Client: The target is a lipoyl-binding domain-containing protein, or possibly one domain of it: MTVKYHVNGLWIEKKDDQIIIGLSEKGQDDAGDIMFANLMIDSDYLEAGDTLIGVEGAKAVTDFTTPFAGNVLAIHEAIEEDFDLLNSTDRADNWIVKLRPKDTSLFSQLLDKPFPSEDSVG

The starting binder is an antibody Fv: VH: EVQLVQSGAEVKKPGASVKVSCKASGYTFTNPFIHWVRQAPGQGLEWIGGILPGHGKTVYRRKFQGRVTMTADTSTSTVYMELSSLRSEDTAVYYCARSDRLTGLLVWGQGTLVTVSS VL: DVQVTQSPSSLSASVGDRVTITCRSSQSLTGIYGKNRFSWYLHKPGKAPQLLIYEVSNRASGVPDRFSGSGSGTDFTLTISSLQPEDFATYYCMQSFGGQKTFGQGTKVEIK

A model of the two together, with the target as the first chain:
């Protein structure tokens, strides 16, 4: 099992023929303390770039999009009741969706750390 | 079919504790929250708290903080609500209910009457 | 804590009447995405509560068309367009936010 990070603020875990996508430390830092969330997965299949979840945090309102296309295996519905799950650093709390992806070739290009190297102050 | 089946009626004295069980079936137990709601005679519905069974995260109404404990046993797909330091005003029917993506309480247990009397 | 005030506390009505029940939340909890976690329940003695309306205006599966919900911000309404004999019950609204749930006080709908 390998966990990697997308620059948009998601962690991705690859396990067998499945991936799990959740809110990374960068995603949490970008949004700030999350006060509202709305799951936006309404199909059993996602295209790359489809919105997974919108969050309203103390710093920003942020939409998180999937970098992978695939069949939806599970959605973390408990988030709709308790937005504080997204503020947790435990991946068992802050996961959003499980997919069976069509193509995982992007996975090797993801970051090994939650924060990318930046040459400008953001 | 999704079902929640609760333990039977209880009679308790003031100052005692009660532990009500709620056995879930027909769905993935660990993911949805299970909530507890009560109704005292002649009163409305009152939310007590909820538990996310997979990780044991609990949320309690402030009124019950310090008197209520919710736990889950994933091996038996059962949640428990324990209410301590019982008073006569704790006499009520206690319901467990599963929330879902609709953010409503769709599936309810049959209710458990708890009577507190001296 | 979010507080929810429901009115009336009771009403008398006849079969065929239009019934309106209101709830007011102490604060708006919708956020910019517009999703409001406000729901309505029917409760009869000896039975578990039944979900009627979720997310303000959506009927739960199997709930008849005569039940409708509306509202925004802090004000929410349940309407029964033509009351039927099986609709004499107590009705509750509920606001859900951040893992917390708050019921209104209830409205008992009685036969006139």
């Amino acid at each position: 099992m390998t966990v990697k990070y997308h620059v948009n603020g998601l962690w991705i875990e690859k396990k067998d023929d499945q991936i799990i996508i959740g809110l990374s430390e960068k995603g949490q830092d970008d949004a700030g303390d999350i006060m509202f969330a709305n799951l936006m997965i309404d199909s059993d299949y996602l295209e790359a770039g489809d919105t997974l979840i919108g969050v309203e945090g103390a710093k920003a309102v942020t939409d998180f999009t999937t970098p992978f296309a695939g069949n939806v295996l599970a959605i973390h519905e408990a988030i709709e009741e308790d937005f504080d799950l997204l503020n947790s650093t435990d991946r068992a709390d802050n996961w959003i969706v499980k997919l069976r992806p069509k193509d995982t070739s992007l996975f090797s290009q993801l970051l090994d750390k939650p924060f990318p190297s930046e040459d400008s102050v953001g | 079919e999704v079902q929640l089946v609760q333990s039977g009626a209880e009679v308790k004295k003031p100052g005692a504790s009660v532990k009500v069980s709620c056995k879930a079936s027909g769905y993935t137990f660990t993911n949805p929250f299970i909530h507890w709601v009560r109704q005292a005679p002649g009163q409305g519905l009152e939310w007590i708290g909820g538990i996310l069974p997979g990780h044991g995260k609990t949320v309690y109404r402030r009124k019950f903080q310090g008197r209520v404990t919710m736990t889950a046993d994933t091996s038996t797909s059962t949640v428990y609500m324990e209410l301590s330091s019982l008073r006569s005003e704790d006499t009520a029917v206690y319901y467990c209910a599963r929330s879902d993506r609709l953010t409503g309480l769709l599936v309810w247990g049959q209710g458990t009457l708890v009577t507190v009397s001296s | 804590d979010v507080q929810v005030t429901q009115s009336p506390s009771s009403l008398s009505a006849s079969v065929g009447d239009r019934v309106t029940i209101t709830c007011r939340s102490s604060q708006s909890l919708t956020g910019i995405y517009g999703k409001n976690r406000f729901s309505w329940y029917l409760h009869k003695p000896g039975k578990a509560p039944q979900l009627l309306i979720y997310e303000v205006s959506n009927r739960a599966s199997g709930v008849p068309d005569r039940f409708s919900g509306s509202g925004s911000g802090t004000d929410f309404t349940l309407t029964i367009s033509s009351l039927q004999p099986e609709d004499f019950a107590t009705y509750y609204c509920m606001q859900s936010f951040g893992g917390q749930k708050t019921f209104g006080q209830g409205t008992k709908v009685e036969i006139k």

Where do they meet?

Consultant: Largely on an acidic stretch of the target: E77, E80, E81 and D82. VH loops and VL CDR-L3 gather there, while VL CDR-L1 reaches the target strands carrying F36, E56 and V61. Binder residues are marked VH or VL, and numbering runs sequentially along each chain. Every structure and binding outcome here is computed rather than measured.

Client: The first step is VH P32S. What happens?

Consultant: This CDR-H1 proline has no lasting contact with the target. Predicted affinity falls with serine, so the start remains the current lead. The variant cannot be placed reliably on the target, leaving no contacts to explain the result. The proline's rigidity may help shape the loop in this background.

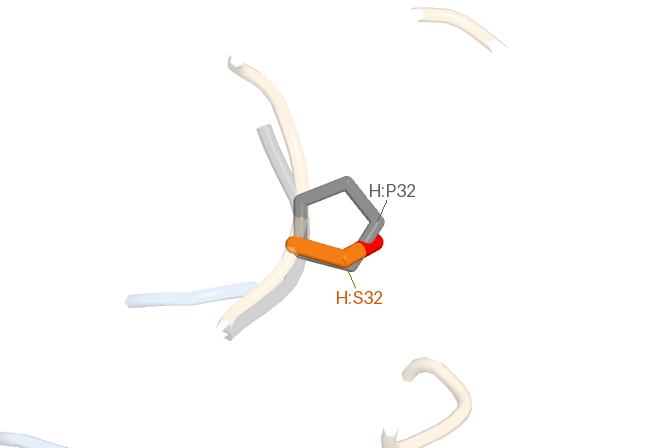
VH P32S, with no target residue near enough to draw; close-ups show the old side chain in gray, the new one in orange and target residues in blue. These views use one predicted model apiece and draw its polar contacts as dashes; the text follows the consensus of the predictions, so the two can differ.

Client: What about VL G99L?

Consultant: The glycine, in CDR-L3, forms a backbone-to-backbone hydrogen bond with target E81. Predicted affinity rises, and this becomes the current lead. Leucine keeps the bond and rests against target E81 and D82. Elsewhere, VH K57 packs against target D82 and VH R101 gains a salt bridge to target E80, while VH H55 leaves target A92. Even acidic side chains have nonpolar stems, and covering them probably helps.

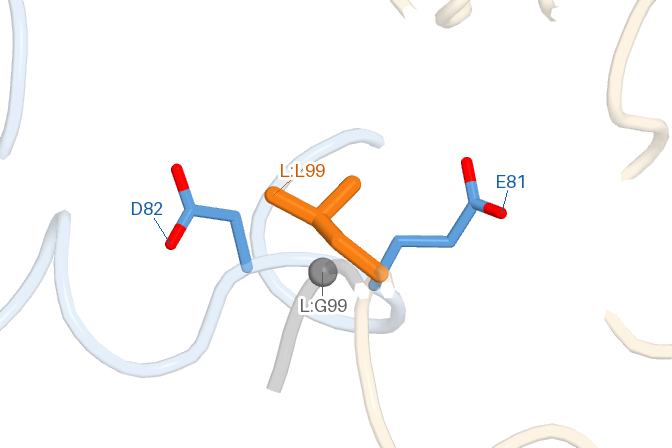
VL G99L beside target E81 and D82.

Client: And VH F33Y, in CDR-H1?

Consultant: The phenylalanine lies against target A78, E81 and D82. The edit raises predicted affinity and is carried forward. Tyrosine still covers target A78 and D82 and adds a hydrogen bond to D82, while VH L52 picks up contact with target L85. The likely benefit is a hydroxyl that gives the carboxylate a partner while preserving the aromatic ring.

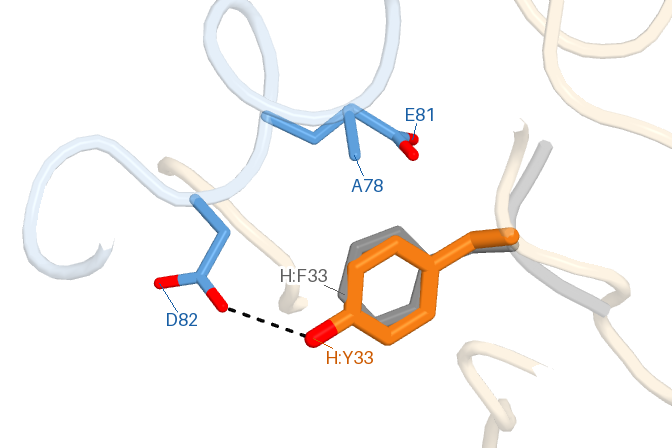
VH F33Y with target A78, E81 and D82.

Client: How does VL L99R fare among those acids?

Consultant: The leucine touches target E81 and D82 and bonds to the E81 backbone. Predicted affinity is about the same with arginine, so the current lead keeps leucine. The backbone bond and the contact with target D82 persist, and VH Y33 now touches target E81. No salt bridge appears, which may be why the added charge brings nothing.

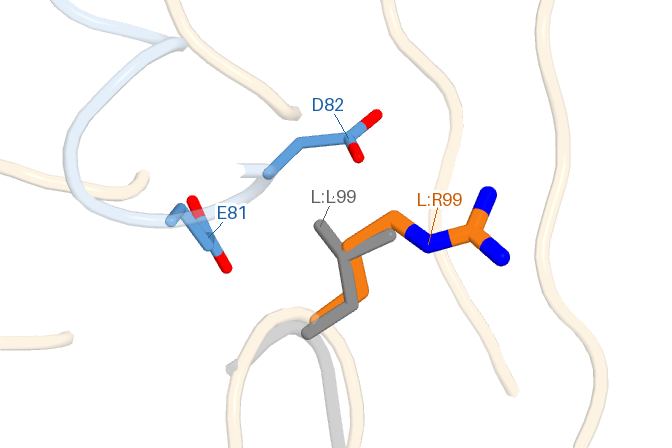
VL L99R next to target E81 and D82.

Client: What comes of VH L52F/VL L99A?

Consultant: VH L52, in CDR-H2, sits against target A78 and L85, and VL L99 against target E81 and D82. Predicted affinity falls sharply, and neither edit is kept. No dependable bound arrangement emerges. Phenylalanine might crowd its site and alanine might give up useful packing, but this step cannot separate their effects.

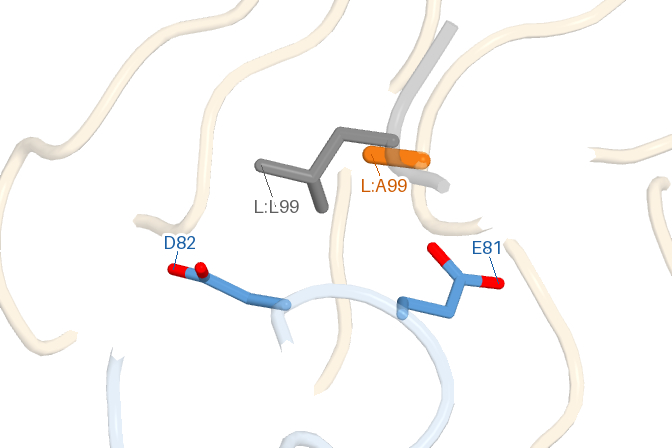
VL L99A with target E81 and D82.

Client: What does VH S99R do?

Consultant: This serine, in CDR-H3, hydrogen-bonds to target E81. Here predicted affinity rises, and arginine joins the current lead. It packs against target E81 in place of that bond. VL R37 gains a hydrogen bond to the backbone of target E80, and VL K35 loses touch with target N38. A longer, positive side chain plausibly suits this acidic patch, though it shows no salt bridge at this stage.

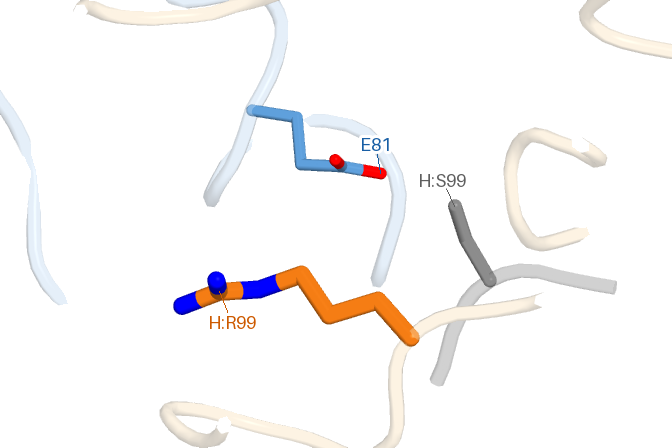
VH S99R beside target E81.

Client: And VH R101L, in the same loop?

Consultant: That arginine hydrogen-bonds to the target backbone at L39 and I41, lies against E77 and forms a salt bridge with E80. With leucine, predicted affinity falls, so arginine stays. Leucine touches target I75 and E77 but makes none of those polar links. CDR-L1 contacts also shift, with some gained but the VL I32 and VL Y33 backbone bonds to target E56 lost. Nonpolar contact apparently cannot replace what the arginine's charged tip supplies.

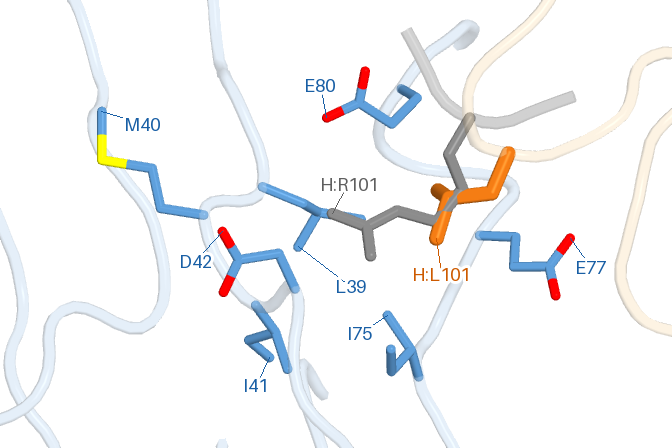
VH R101L among target L39, I41, I75, E77 and E80.

Client: Over in CDR-L1, what about VL I32Y?

Consultant: The isoleucine touches target V61, and its backbone hydrogen-bonds to target E56. Predicted affinity holds level, and the current lead is unchanged. Tyrosine makes the same contacts, suggesting that its extra size and hydroxyl find nothing more to engage.

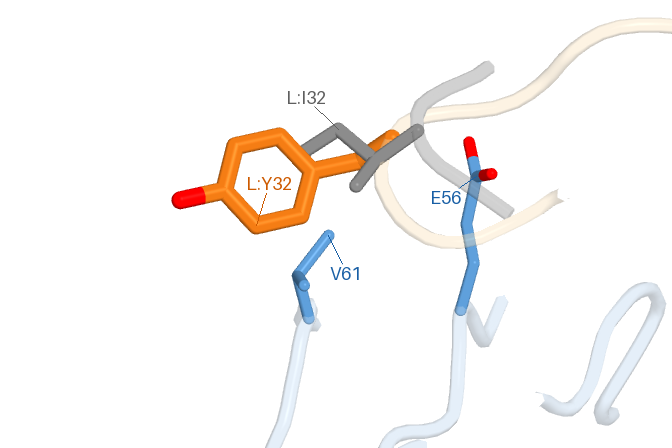
VL I32Y with target E56 and V61.

Client: How does VL L99F compare?

Consultant: The leucine still covers target E81 and D82, with its backbone bond to E81. There is a large fall in predicted affinity, so leucine remains. Phenylalanine has the same partners, so the contacts do not explain the loss. Since leucine improves on glycine and arginine is tolerated, the position may need a side chain that can adapt its shape better than a rigid ring does.

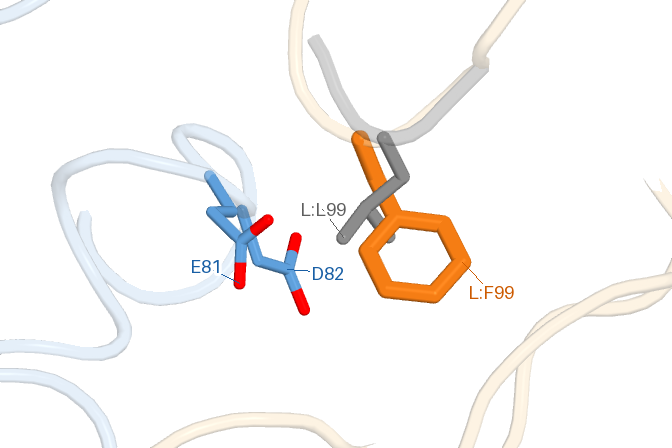
VL L99F beside target E81 and D82.

Client: What happens with VH P32S/VL G31Y?

Consultant: VH P32 only grazes target E77, and VL G31, in CDR-L1, just brushes target E56. Predicted affinity rises, and both edits enter the current lead. VL Y31 lies across target M35, F36 and E56, while VH S32 makes only faint contact with target E77 and A78. Its neighbour VH N31 gains a backbone bond to target E77 and contact with target W95. VH R101 also packs against target L39, and VL Y33 leaves target N38.

The tyrosine may fill open space over the strands, and serine may let CDR-H1 settle closer. VH P32S alone lowers predicted affinity, but in a different background, so neither edit can take the credit here.

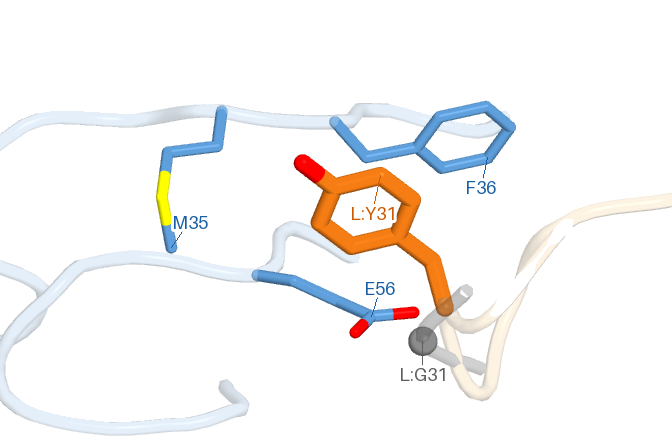
VL G31Y with target M35, F36 and E56.

Client: What about VL Y33M, nearby?

Consultant: This tyrosine touches target F36, M40, G54, V55, E56 and V61. It also hydrogen-bonds to target D63 and, through its backbone, to E56. Predicted affinity hardly moves, and tyrosine is retained. Methionine keeps the backbone bond and contact with target F36, G54, V55 and E56, while VL I32 adds packing against target E56. Those shared contacts seem to matter more than the ones only tyrosine makes.

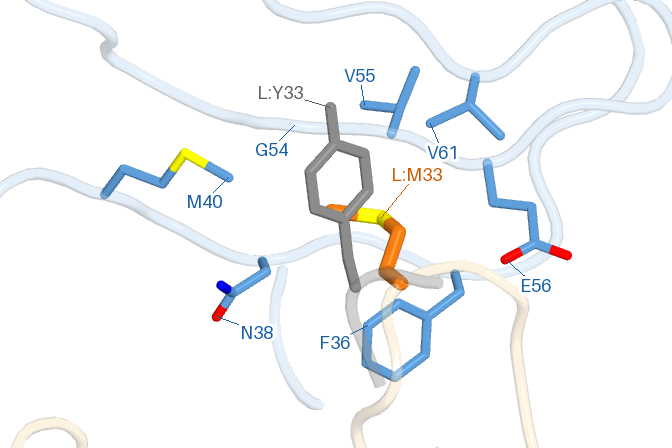
VL Y33M among target F36, M40, G54, V55, E56 and V61.

Client: And VH N31L?

Consultant: The asparagine, in CDR-H1, hydrogen-bonds to the backbone of target I75, pairs its own backbone with target E77 and A78, and touches target W95. The edit leaves predicted affinity much as it is and is not kept. Leucine loses only the bond to target I75. This position probably works mainly through its backbone, which either residue provides.

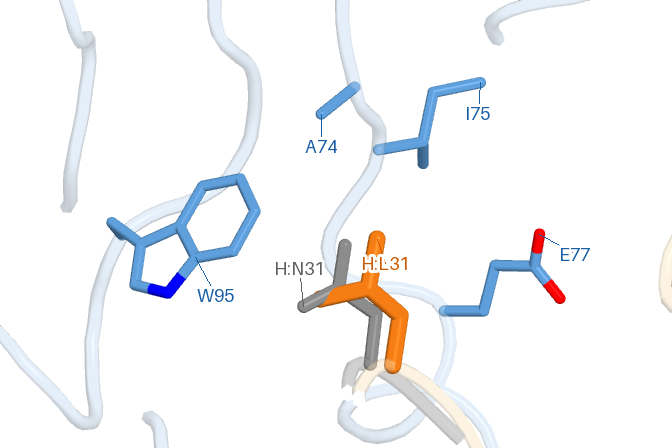
VH N31L near target A74, I75, E77 and W95.

Client: What is the effect of VH L105G?

Consultant: This CDR-H3 leucine has no consistent contact with the target. Predicted affinity rises, making this variant the current lead. Glycine has no consistent contact either, and VH R101 loses its bond to the backbone of target L39, so the contacts do not account for the gain. Less bulk or more backbone freedom might help the loop sit, but that is conjecture.

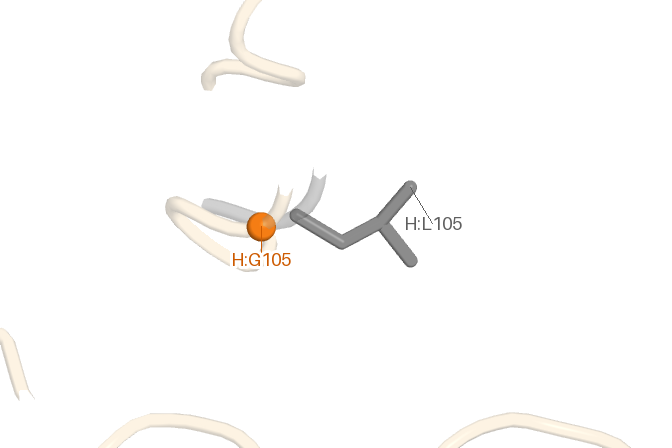
VH L105G, with no target residue close enough to show.

Client: How about VL Y31F?

Consultant: The tyrosine rests on target M35, F36 and E56. Predicted affinity is essentially unchanged, so the current lead keeps it. Phenylalanine covers the same residues, which suggests that the ring does the work and the hydroxyl is dispensable.

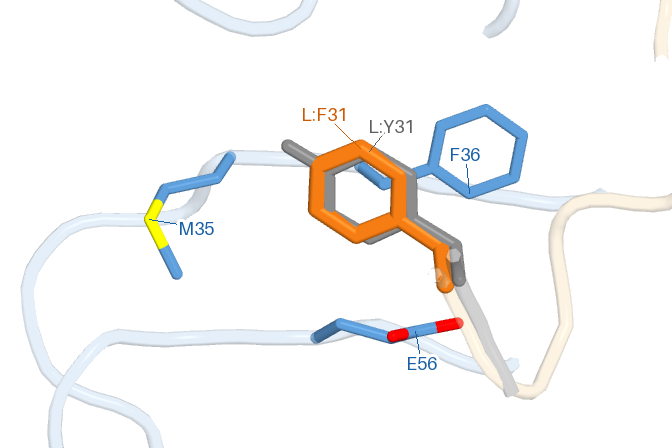
VL Y31F beside target M35, F36 and E56.

Client: And VH R98Y?

Consultant: This CDR-H3 arginine forms a salt bridge with target E77. No clear change in predicted affinity follows, and arginine stays. Tyrosine hydrogen-bonds to target E77, as VH S32 now does too, and VH R101 gains contact with target E80. Together these may make up for the lost charge pair.

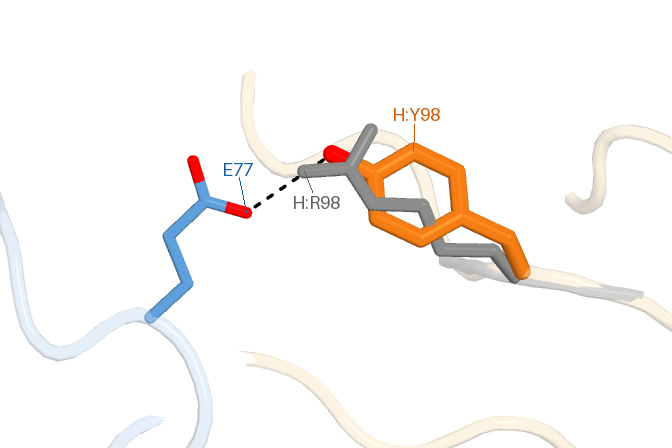
VH R98Y next to target E77.

Client: Which design comes out best overall?

Consultant: The one with VH P32S/F33Y/S99R/L105G and VL G31Y/G99L. Its predicted affinity is far above the start's, and its interface is modelled with confidence.

Its sequence is: VH: EVQLVQSGAEVKKPGASVKVSCKASGYTFTNSYIHWVRQAPGQGLEWIGGILPGHGKTVYRRKFQGRVTMTADTSTSTVYMELSSLRSEDTAVYYCARRDRLTGGLVWGQGTLVTVSS VL: DVQVTQSPSSLSASVGDRVTITCRSSQSLTYIYGKNRFSWYLHKPGKAPQLLIYEVSNRASGVPDRFSGSGSGTDFTLTISSLQPEDFATYYCMQSFGLQKTFGQGTKVEIK

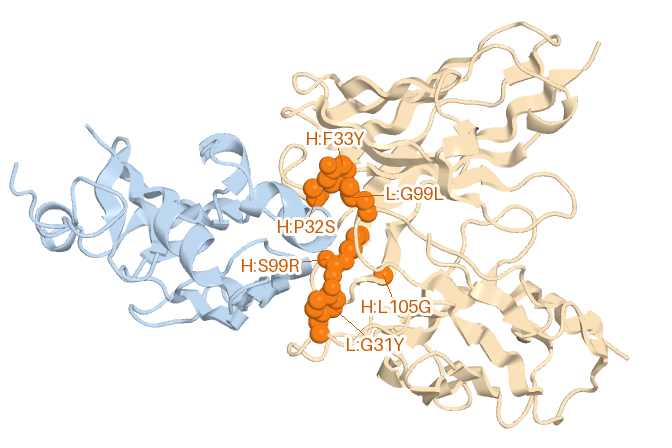
The whole final complex, with the target in pale blue, the binder in pale orange and side chains that differ from the start as orange spheres.

Client: So what does this target want from a binder?

Consultant: The predictions favor positive charges and hydrogen-bond donors around its acidic stretch. In the best design, salt bridges join VH R98 to target E77, VH R99 to target E80, VL K101 to target E81 and VH K57 to target D82. VH H35 and VH H55 hydrogen-bond to target E81 and D93 respectively, though no step varies these histidines or lysines. Arginine is preferred at VH 99 and VH 101, and tyrosine at VH 33, while VH 98 accepts either.

Over the target strands, the predictions favor an aromatic ring at VL 31, seen only alongside VH S32, and a sizeable packing residue at VL 33. VL 32 and VH 31 bond through their backbones and tolerate the swaps tried. VL 99 suits leucine or arginine, and glycine beats leucine at VH 105.

The predictions argue against phenylalanine at VL 99, leucine at VH 101, the pair VH L52F/VL L99A, and VH P32S alone in the starting design.